# Side-chain replacements in a nanobody against a DUF4325 domain-containing protein

The target was a DUF4325 domain-containing protein from Planctomycetia.

Target sequence: MTPIRVVELIGPVCVDPEDGAVLCQQTHTALAQGACAILDFSGVRTLTSSFLNSAVSCLFANFSVDALSQRLNWTGLDSTDEKLVHLVLKNAARYYNATPDQQAAILSASNRALED

Starting nanobody, numbered sequentially along the chain: EVQLQESGGGLVQAGGSLRLSCAASGRTSNVNVMGWFRQAPGKEREFVAEINRNFDVTYYADSVKGRFTISRDNAKNTVYLQMNSLKPEDTAVYYCAARDVGAEEFGYWGQGTQVTVSS

Computed backbone of the complex, before any changes:
Amino acid sequence: MTPIRVVELIGPVCVDPEDGAVLCQQTHTALAQGACAILDFSGVRTLTSSFLNSAVSCLFANFSVDALSQRLNWTGLDSTDEKLVHLVLKNAARYYNATPDQQAAILSASNRALED
Amino acid sequence: EVQLQESGGGLVQAGGSLRLSCAASGRTSNVNVMGWFRQAPGKEREFVAEINRNFDVTYYADSVKGRFTISRDNAKNTVYLQMNSLKPEDTAVYYCAARDVGAEEFGYWGQGTQVTVSS
Repeated sequence: MTPIRVVELIGPVCVDPEDGAVLCQQTHTALAQGACAILDFSGVRTLTSSFLNSAVSCLFANFSVDALSQRLNWTGLDSTDEKLVHLVLKNAARYYNATPDQQAAILSASNRALED
Repeated sequence: EVQLQESGGGLVQAGGSLRLSCAASGRTSNVNVMGWFRQAPGKEREFVAEINRNFDVTYYADSVKGRFTISRDNAKNTVYLQMNSLKPEDTAVYYCAARDVGAEEFGYWGQGTQVTVSS
């Protein structure tokens, strides 16, 4: 299985939501074809929540948390960026496993908190 | 080509605590789950706990829920098992295990570390 090298796909500065959507689409294509995906962040110097939210949103919309935890992995993050990715994933998983009422509450509160 | 090295085992009195560590090395980029199994003398190896490398997903055997906590430090490729309120029935060889993304079963195993809980 060949990793998706984020620095080659996006570049070393991963800040724009539009770039996040590009990564999400590439990852989604691999998962939709039945493959596993490994996101390699080696060489990425800057990583924001705006980019990461876009990078994962379509995945959680189309795949269960259980399926993603079994088929999606990543490498090449330092400790600061790992914490950011973990937070983004935790919030996305909470949102997409929630009831419609809980989702509405999360959107009004958590989207404001996660935006940079 | 994944190597797992356990540490932290030993002798402890009932009610005590131990913390096990498992360091992974080698080709770990595909590994997405690490966990712990144990085997008491004369018994089959049983699942204890597992943690996803990247997602906030953990699972515990019923016999250890509330007493054991699995955690990870991805920068060190290490997982930990904090064992509290230990009982004599927790006495076993504890094995670290890992599996790759997409695998159904654990394919990598450590050599094990002995935990002995005296009454």

All structures and binding changes were computed from predicted interfaces, and none was measured.

Mutant 1. With glutamate in place of Asn54 and tyrosine in place of Phe55, both in the nanobody's CDR2, predicted binding was reduced. Neither this mutant nor the starting design could be placed reliably on the target, so contacts offered no explanation.

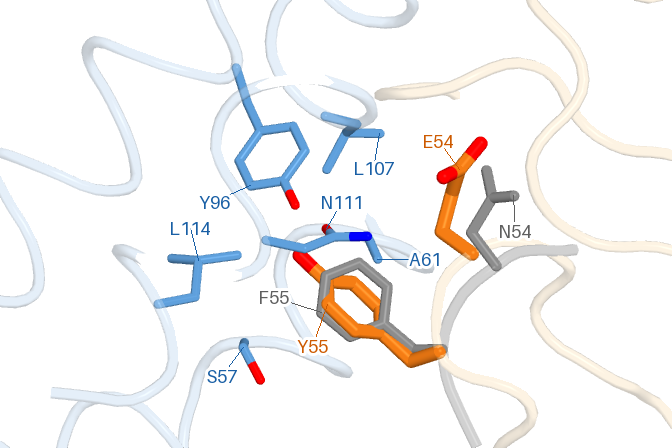
Glu54 and Tyr55 with target Tyr96, Leu107 and Asn111, the old binder laid onto the new pose (in close-ups, old side chains are gray, new ones orange and target residues blue). Throughout, dashed lines are the polar contacts of just the one model drawn; the text counts only contacts that most of the models share.

Mutant 2. Leucine in place of Tyr59 (CDR2) and arginine in place of Gly102 (CDR3) came out behind in the prediction. The binding position remained uncertain.

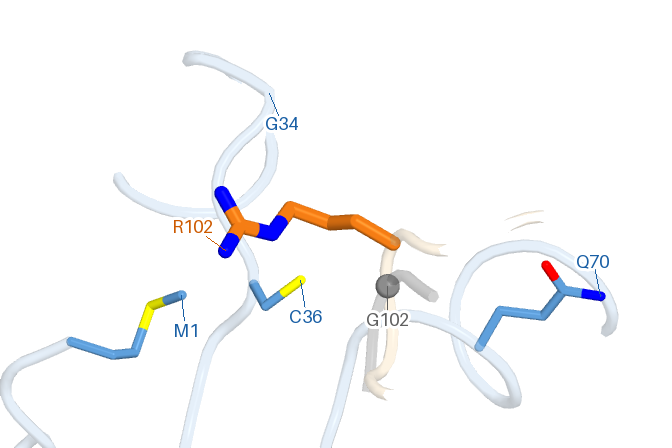
Arginine in place of Gly102, with target Met1, Cys36 and Gln70.

Mutant 3. Leucine in place of Ser29 (CDR1) and isoleucine in place of Phe55 lowered predicted affinity. No dependable complex emerged to show why.

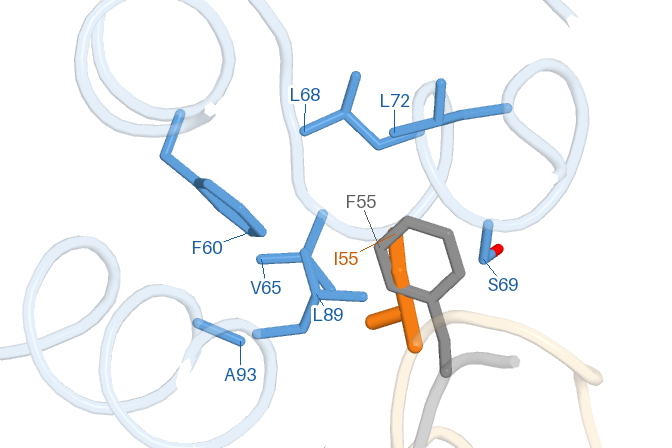
Isoleucine in place of Phe55, with target Phe60, Leu68 and Leu89.

Mutant 4. Leucine in place of Ser29, now with histidine in place of Phe55, reduced predicted binding. Its contacts were also unresolved, and the starting design remained the parent sequence.

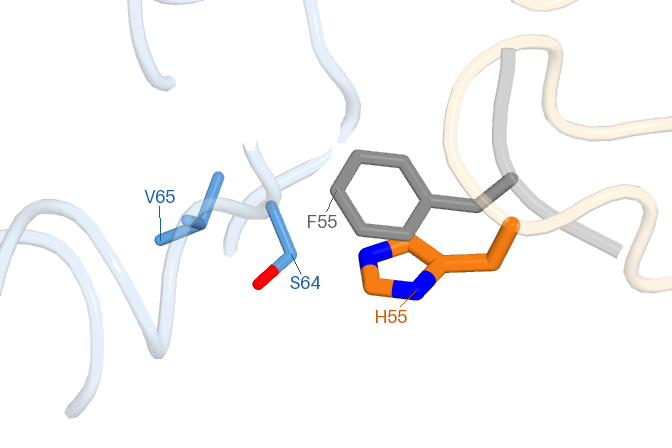
Histidine in place of Phe55, with target Ser64 and Val65, the old binder laid onto the new pose.

Mutant 5. Tryptophan in place of Asn54 greatly improved predicted binding. A defined complex appeared, in which Trp54 hydrogen-bonded to target Asn73 and lay against Trp74, Leu77, Glu82, Val85 and His86. The indole ring offers both a broad nonpolar face and a hydrogen-bond donor, which probably let it anchor the loop between the target's strand and helix. This mutant became the parent sequence.

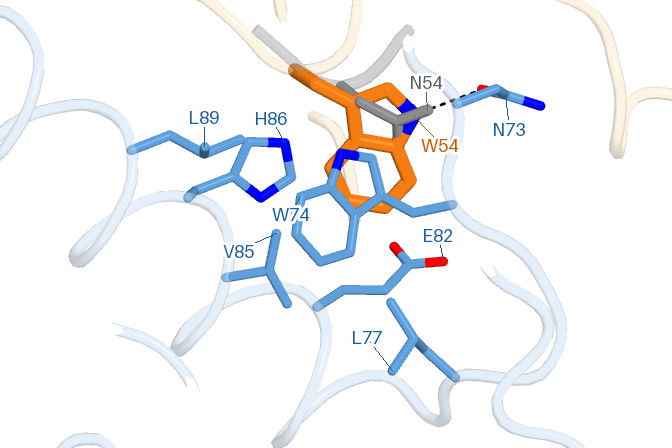
Tryptophan in place of Asn54, with target Asn73, Trp74, Val85 and His86.

Mutant 6. With glutamate in place of Ser29 and glycine in place of Val101 (CDR3), predicted affinity was far lower. In the parent, the Ser29 backbone hydrogen-bonded to target Asn73, and Val101 rested on Cys36, Ile38, Arg71 and Asn73. The mutant had no reliable placement. Removing the valine's nonpolar bulk was a plausible cause, although the added charge may have contributed.

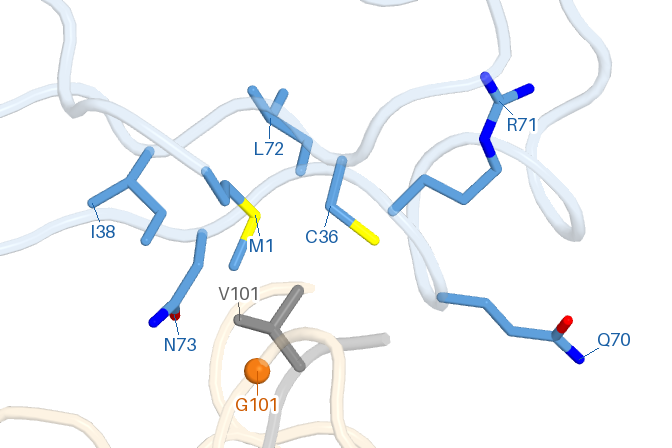
Glycine in place of Val101, with target Cys36, Ile38, Arg71 and Asn73.

Mutant 7. Tyrosine in place of Phe55 and phenylalanine in place of Val101 came out far behind in the prediction. Tyr55 still met target Phe60, Leu68, Ser69 and Leu89, and formed hydrogen bonds to Trp74 and the Leu72 backbone. Phe101 added target Met1 and Leu72 to the valine's contacts. However, binder Ser29, Asn32 and Gly102 lost their hydrogen bonds to target Asn73, Ser69 and Gln70, respectively, suggesting that the larger side chains had shifted the loops.

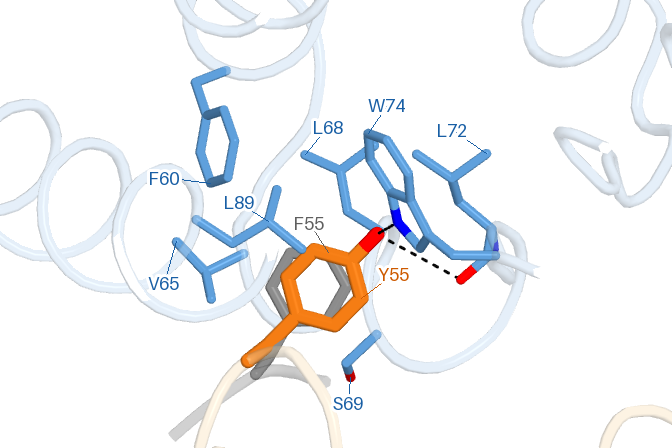
Tyrosine in place of Phe55, with target Phe60, Leu72, Trp74 and Leu89.

Mutant 8. Glutamate in place of Tyr59 and leucine in place of Gly102 sharply reduced predicted binding. Tyr59 had hydrogen-bonded to target Asp66, and Gly102 had made a backbone-to-backbone bond with Gln70. The mutant gave no well-defined complex. Repulsion between glutamate and Asp66, or crowding at the former glycine, could have been responsible.

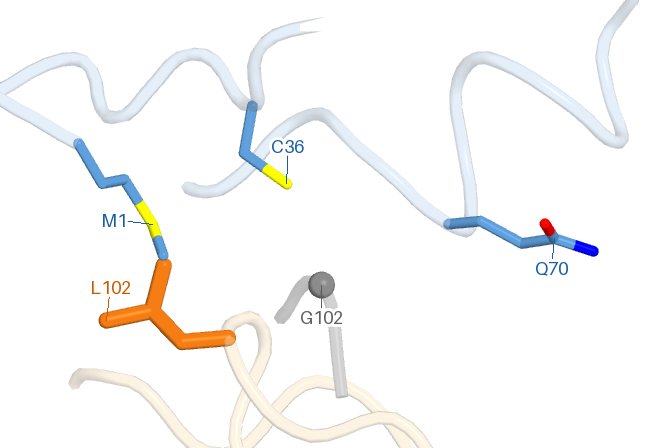
Leucine in place of Gly102, with target Met1, Cys36 and Gln70, the mutant laid onto the earlier design's pose.

Mutant 9. Isoleucine in place of Asn32 (CDR1) and phenylalanine in place of Asn52 (CDR2) raised predicted affinity. Both asparagines had hydrogen-bonded to the backbone of target Ser69. Ile32 instead lay against target Gln70 and Asn73, and Phe52 against Ser69 and Gln70. Binder Asn30 gained a hydrogen bond to Asn73, Gly102 lost its bond to Gln70, and Trp54 exchanged target Leu77 for Leu89. Covering this polar stretch apparently outweighed the lost bonds, though the two effects were not separated. Both replacements were carried forward.

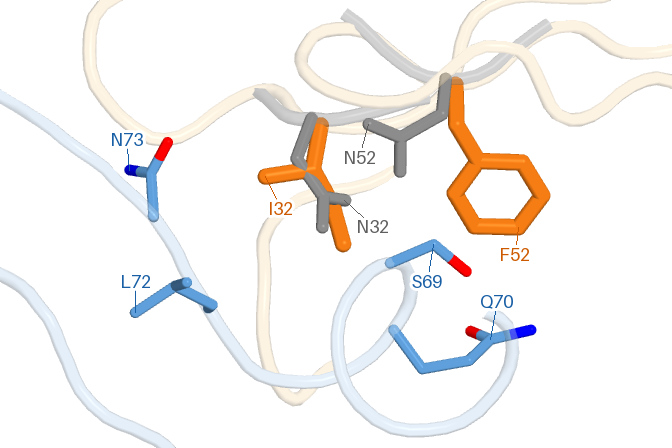
Ile32 and Phe52 in place of asparagines, with target Ser69, Gln70 and Asn73.

Mutant 10. Glycine in place of Phe55 left predicted affinity far lower. The ring had occupied a largely hydrophobic patch formed by target Phe60, Leu68, Ser69 and Leu89. Without it the binder could not be positioned with confidence, which pointed to Phe55 as a second anchor.

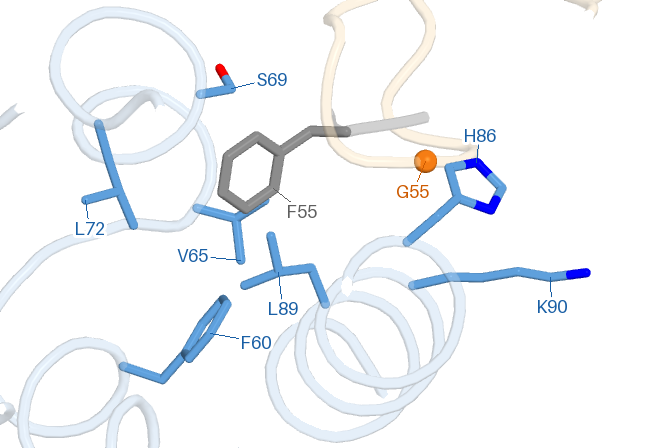
Glycine in place of Phe55, with target Phe60, Ser69 and Leu89.

Mutant 11. With lysine in place of Trp54, predicted binding was greatly reduced, and the defined complex disappeared. Although acidic target Glu82 bordered the site, a flexible, charged chain presumably could not replace the indole's packing against Trp74, Val85, His86 and Leu89.

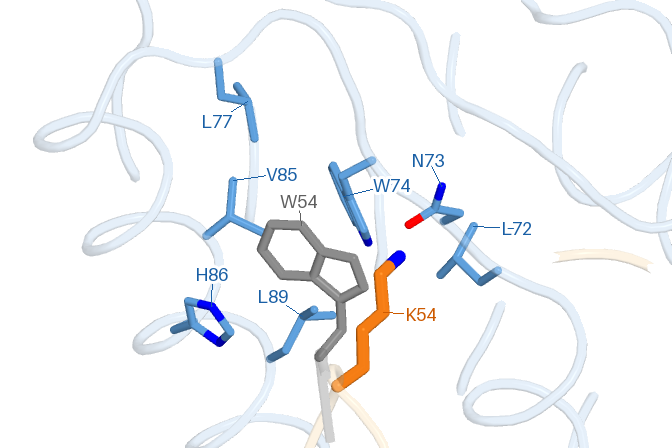
Lysine in place of Trp54, with target Trp74, Val85 and Leu89, the mutant laid onto the earlier design's pose.

Mutant 12. Tryptophan in place of Phe52 and alanine in place of Asp56 (CDR2) fell far behind in the prediction, with no trustworthy complex. Phe52 had covered target Ser69 and Gln70, whereas Asp56 only grazed Lys90. The larger ring may not have fitted, but loss of the charge near Lys90 could not be excluded.

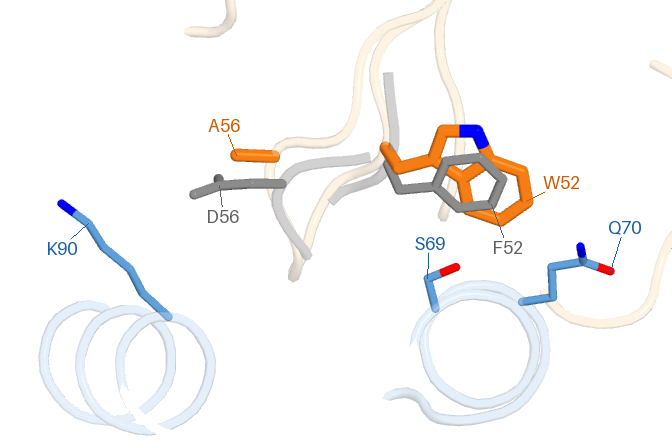
Trp52 and Ala56 in place of phenylalanine and aspartate, with target Ser69, Gln70 and Lys90.

Mutant 13. Leucine in place of Asn30 (CDR1) and histidine in place of Trp54 gave much lower predicted affinity. Leu30 lost the hydrogen bond to target Asn73. His54 bonded to Asn73 and the Trp74 backbone but no longer reached Glu82, Val85, His86 or Leu89. Binder Asp56 gained a salt bridge with target Lys90 and a hydrogen bond to His86, while framework Asn74 lost its bond to His86. The new polar contacts seemingly could not make up for the losses.

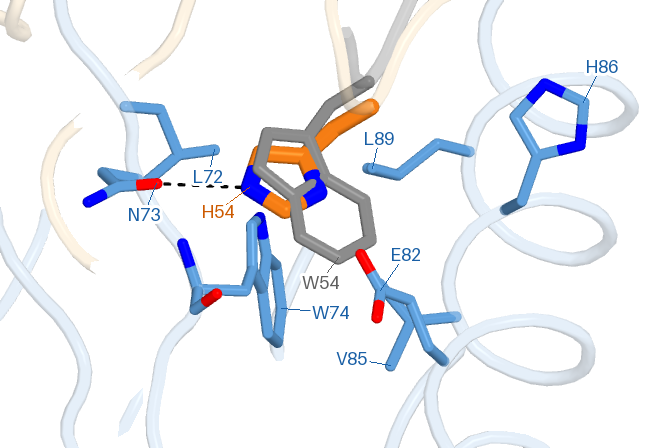
Histidine in place of Trp54, with target Asn73, Trp74, Val85 and Leu89.

Mutant 14. With serine in place of Val33 (CDR1) and isoleucine in place of Val101, predicted binding was improved. Ile101 kept the valine's contacts and added target Leu72, while position 33 made no consistent contact before or after. Binder Asn30 and Arg99 lost hydrogen bonds to target Asn73 and Gln70, respectively. A closer fit by isoleucine was plausible, but an indirect effect of Ser33 remained possible. This mutant became the parent sequence.

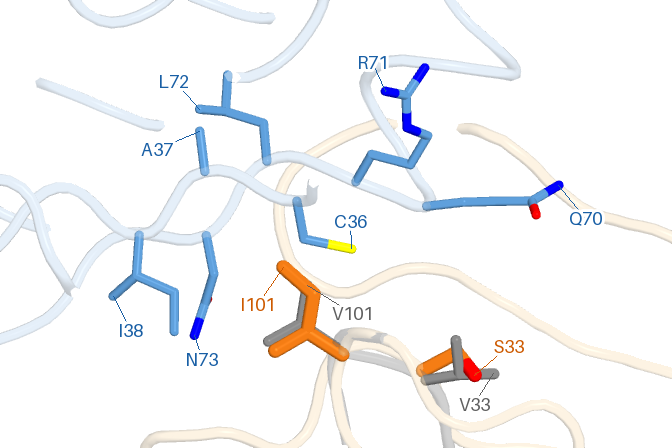
Ile101 and Ser33 in place of valines, with target Cys36, Ile38, Arg71 and Leu72.

Mutant 15. Phenylalanine in place of Ile101 reduced predicted binding. The ring additionally reached target Met1 and Ala37, and binder Val57 met target Val65, but the Ser29 backbone bond to Asn73 was lost, as in mutant 7. The bulkier side chain probably altered how the binder sat.

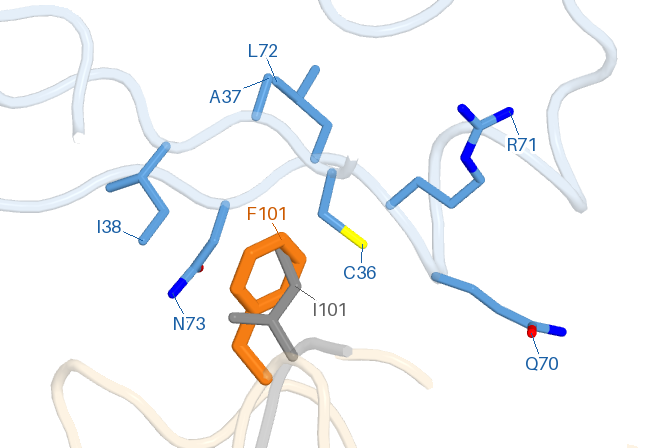
Phenylalanine in place of Ile101, with target Cys36, Ala37 and Ile38.

Mutant 16. Asparagine in place of Ser29 left predicted binding essentially unchanged. The hydrogen bond to target Asn73 persisted, as expected for a bond made by the binder's backbone. Serine was retained.

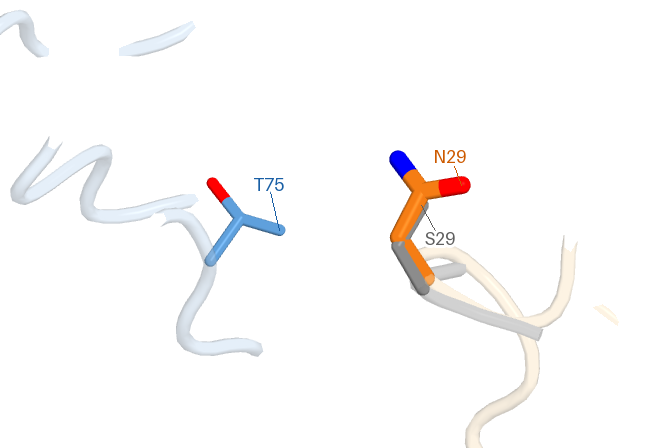
Asparagine in place of Ser29, with target Thr75.

Mutant 17. Glycine in place of Phe55 and threonine in place of Tyr59 came out far behind in the prediction. Gly55 merely brushed target Val65, and Thr59 lost the tyrosine's marginal contacts with Asp66 and Gln70. Binder Arg53 gained hydrogen bonds to target Asn73 and Trp74, but Trp54 lost its bond to Asn73 and its packing with Glu82 and Val85. Given mutant 10, the missing phenyl ring was the likely main cause.

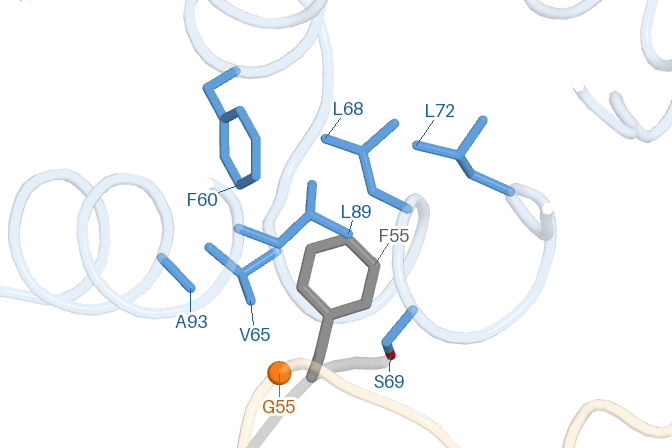
Glycine in place of Phe55, with target Phe60, Leu68 and Leu89.

The best design was mutant 14, carrying Ile32, Ser33, Phe52, Trp54 and Ile101. It had a confidently modelled interface and far higher predicted affinity than the starting design.

Final sequence: EVQLQESGGGLVQAGGSLRLSCAASGRTSNVISMGWFRQAPGKEREFVAEIFRWFDVTYYADSVKGRFTISRDNAKNTVYLQMNSLKPEDTAVYYCAARDIGAEEFGYWGQGTQVTVSS

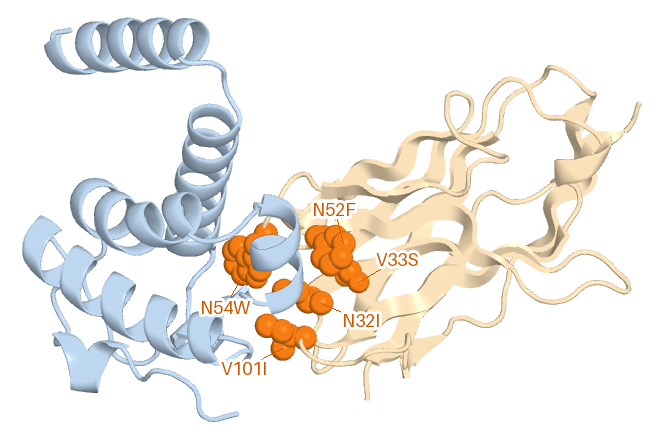
The final complex, with the target pale blue, the binder pale orange and side chains that differ from the start as orange spheres.

Against this target, the predictions favored two adjacent aromatic anchors in CDR2: tryptophan at 54, bonded to target Asn73 and spanning Trp74, Val85, His86 and Leu89, and phenylalanine at 55, against Phe60, Leu68 and Leu89. They also favored a medium-sized branched side chain at binder position 101, over target Cys36, Ile38 and Leu72, and the pair Ile32 and Phe52 over target Ser69, Gln70 and Asn73. Polar support came from the backbone at binder position 29, where serine or asparagine served, a salt bridge from binder Arg53 to target Glu82, and a hydrogen bond from framework Asn74 to target His86.

The predictions argued against lysine at binder position 54, glycine at 55 and phenylalanine at 101. Histidine at 54, tyrosine at 55, tryptophan at 52, glycine at 101 and replacements at 59 or 102 also fared poorly, but were tested only in pairs. Added contacts brought no predicted benefit when an anchor was sacrificed for them.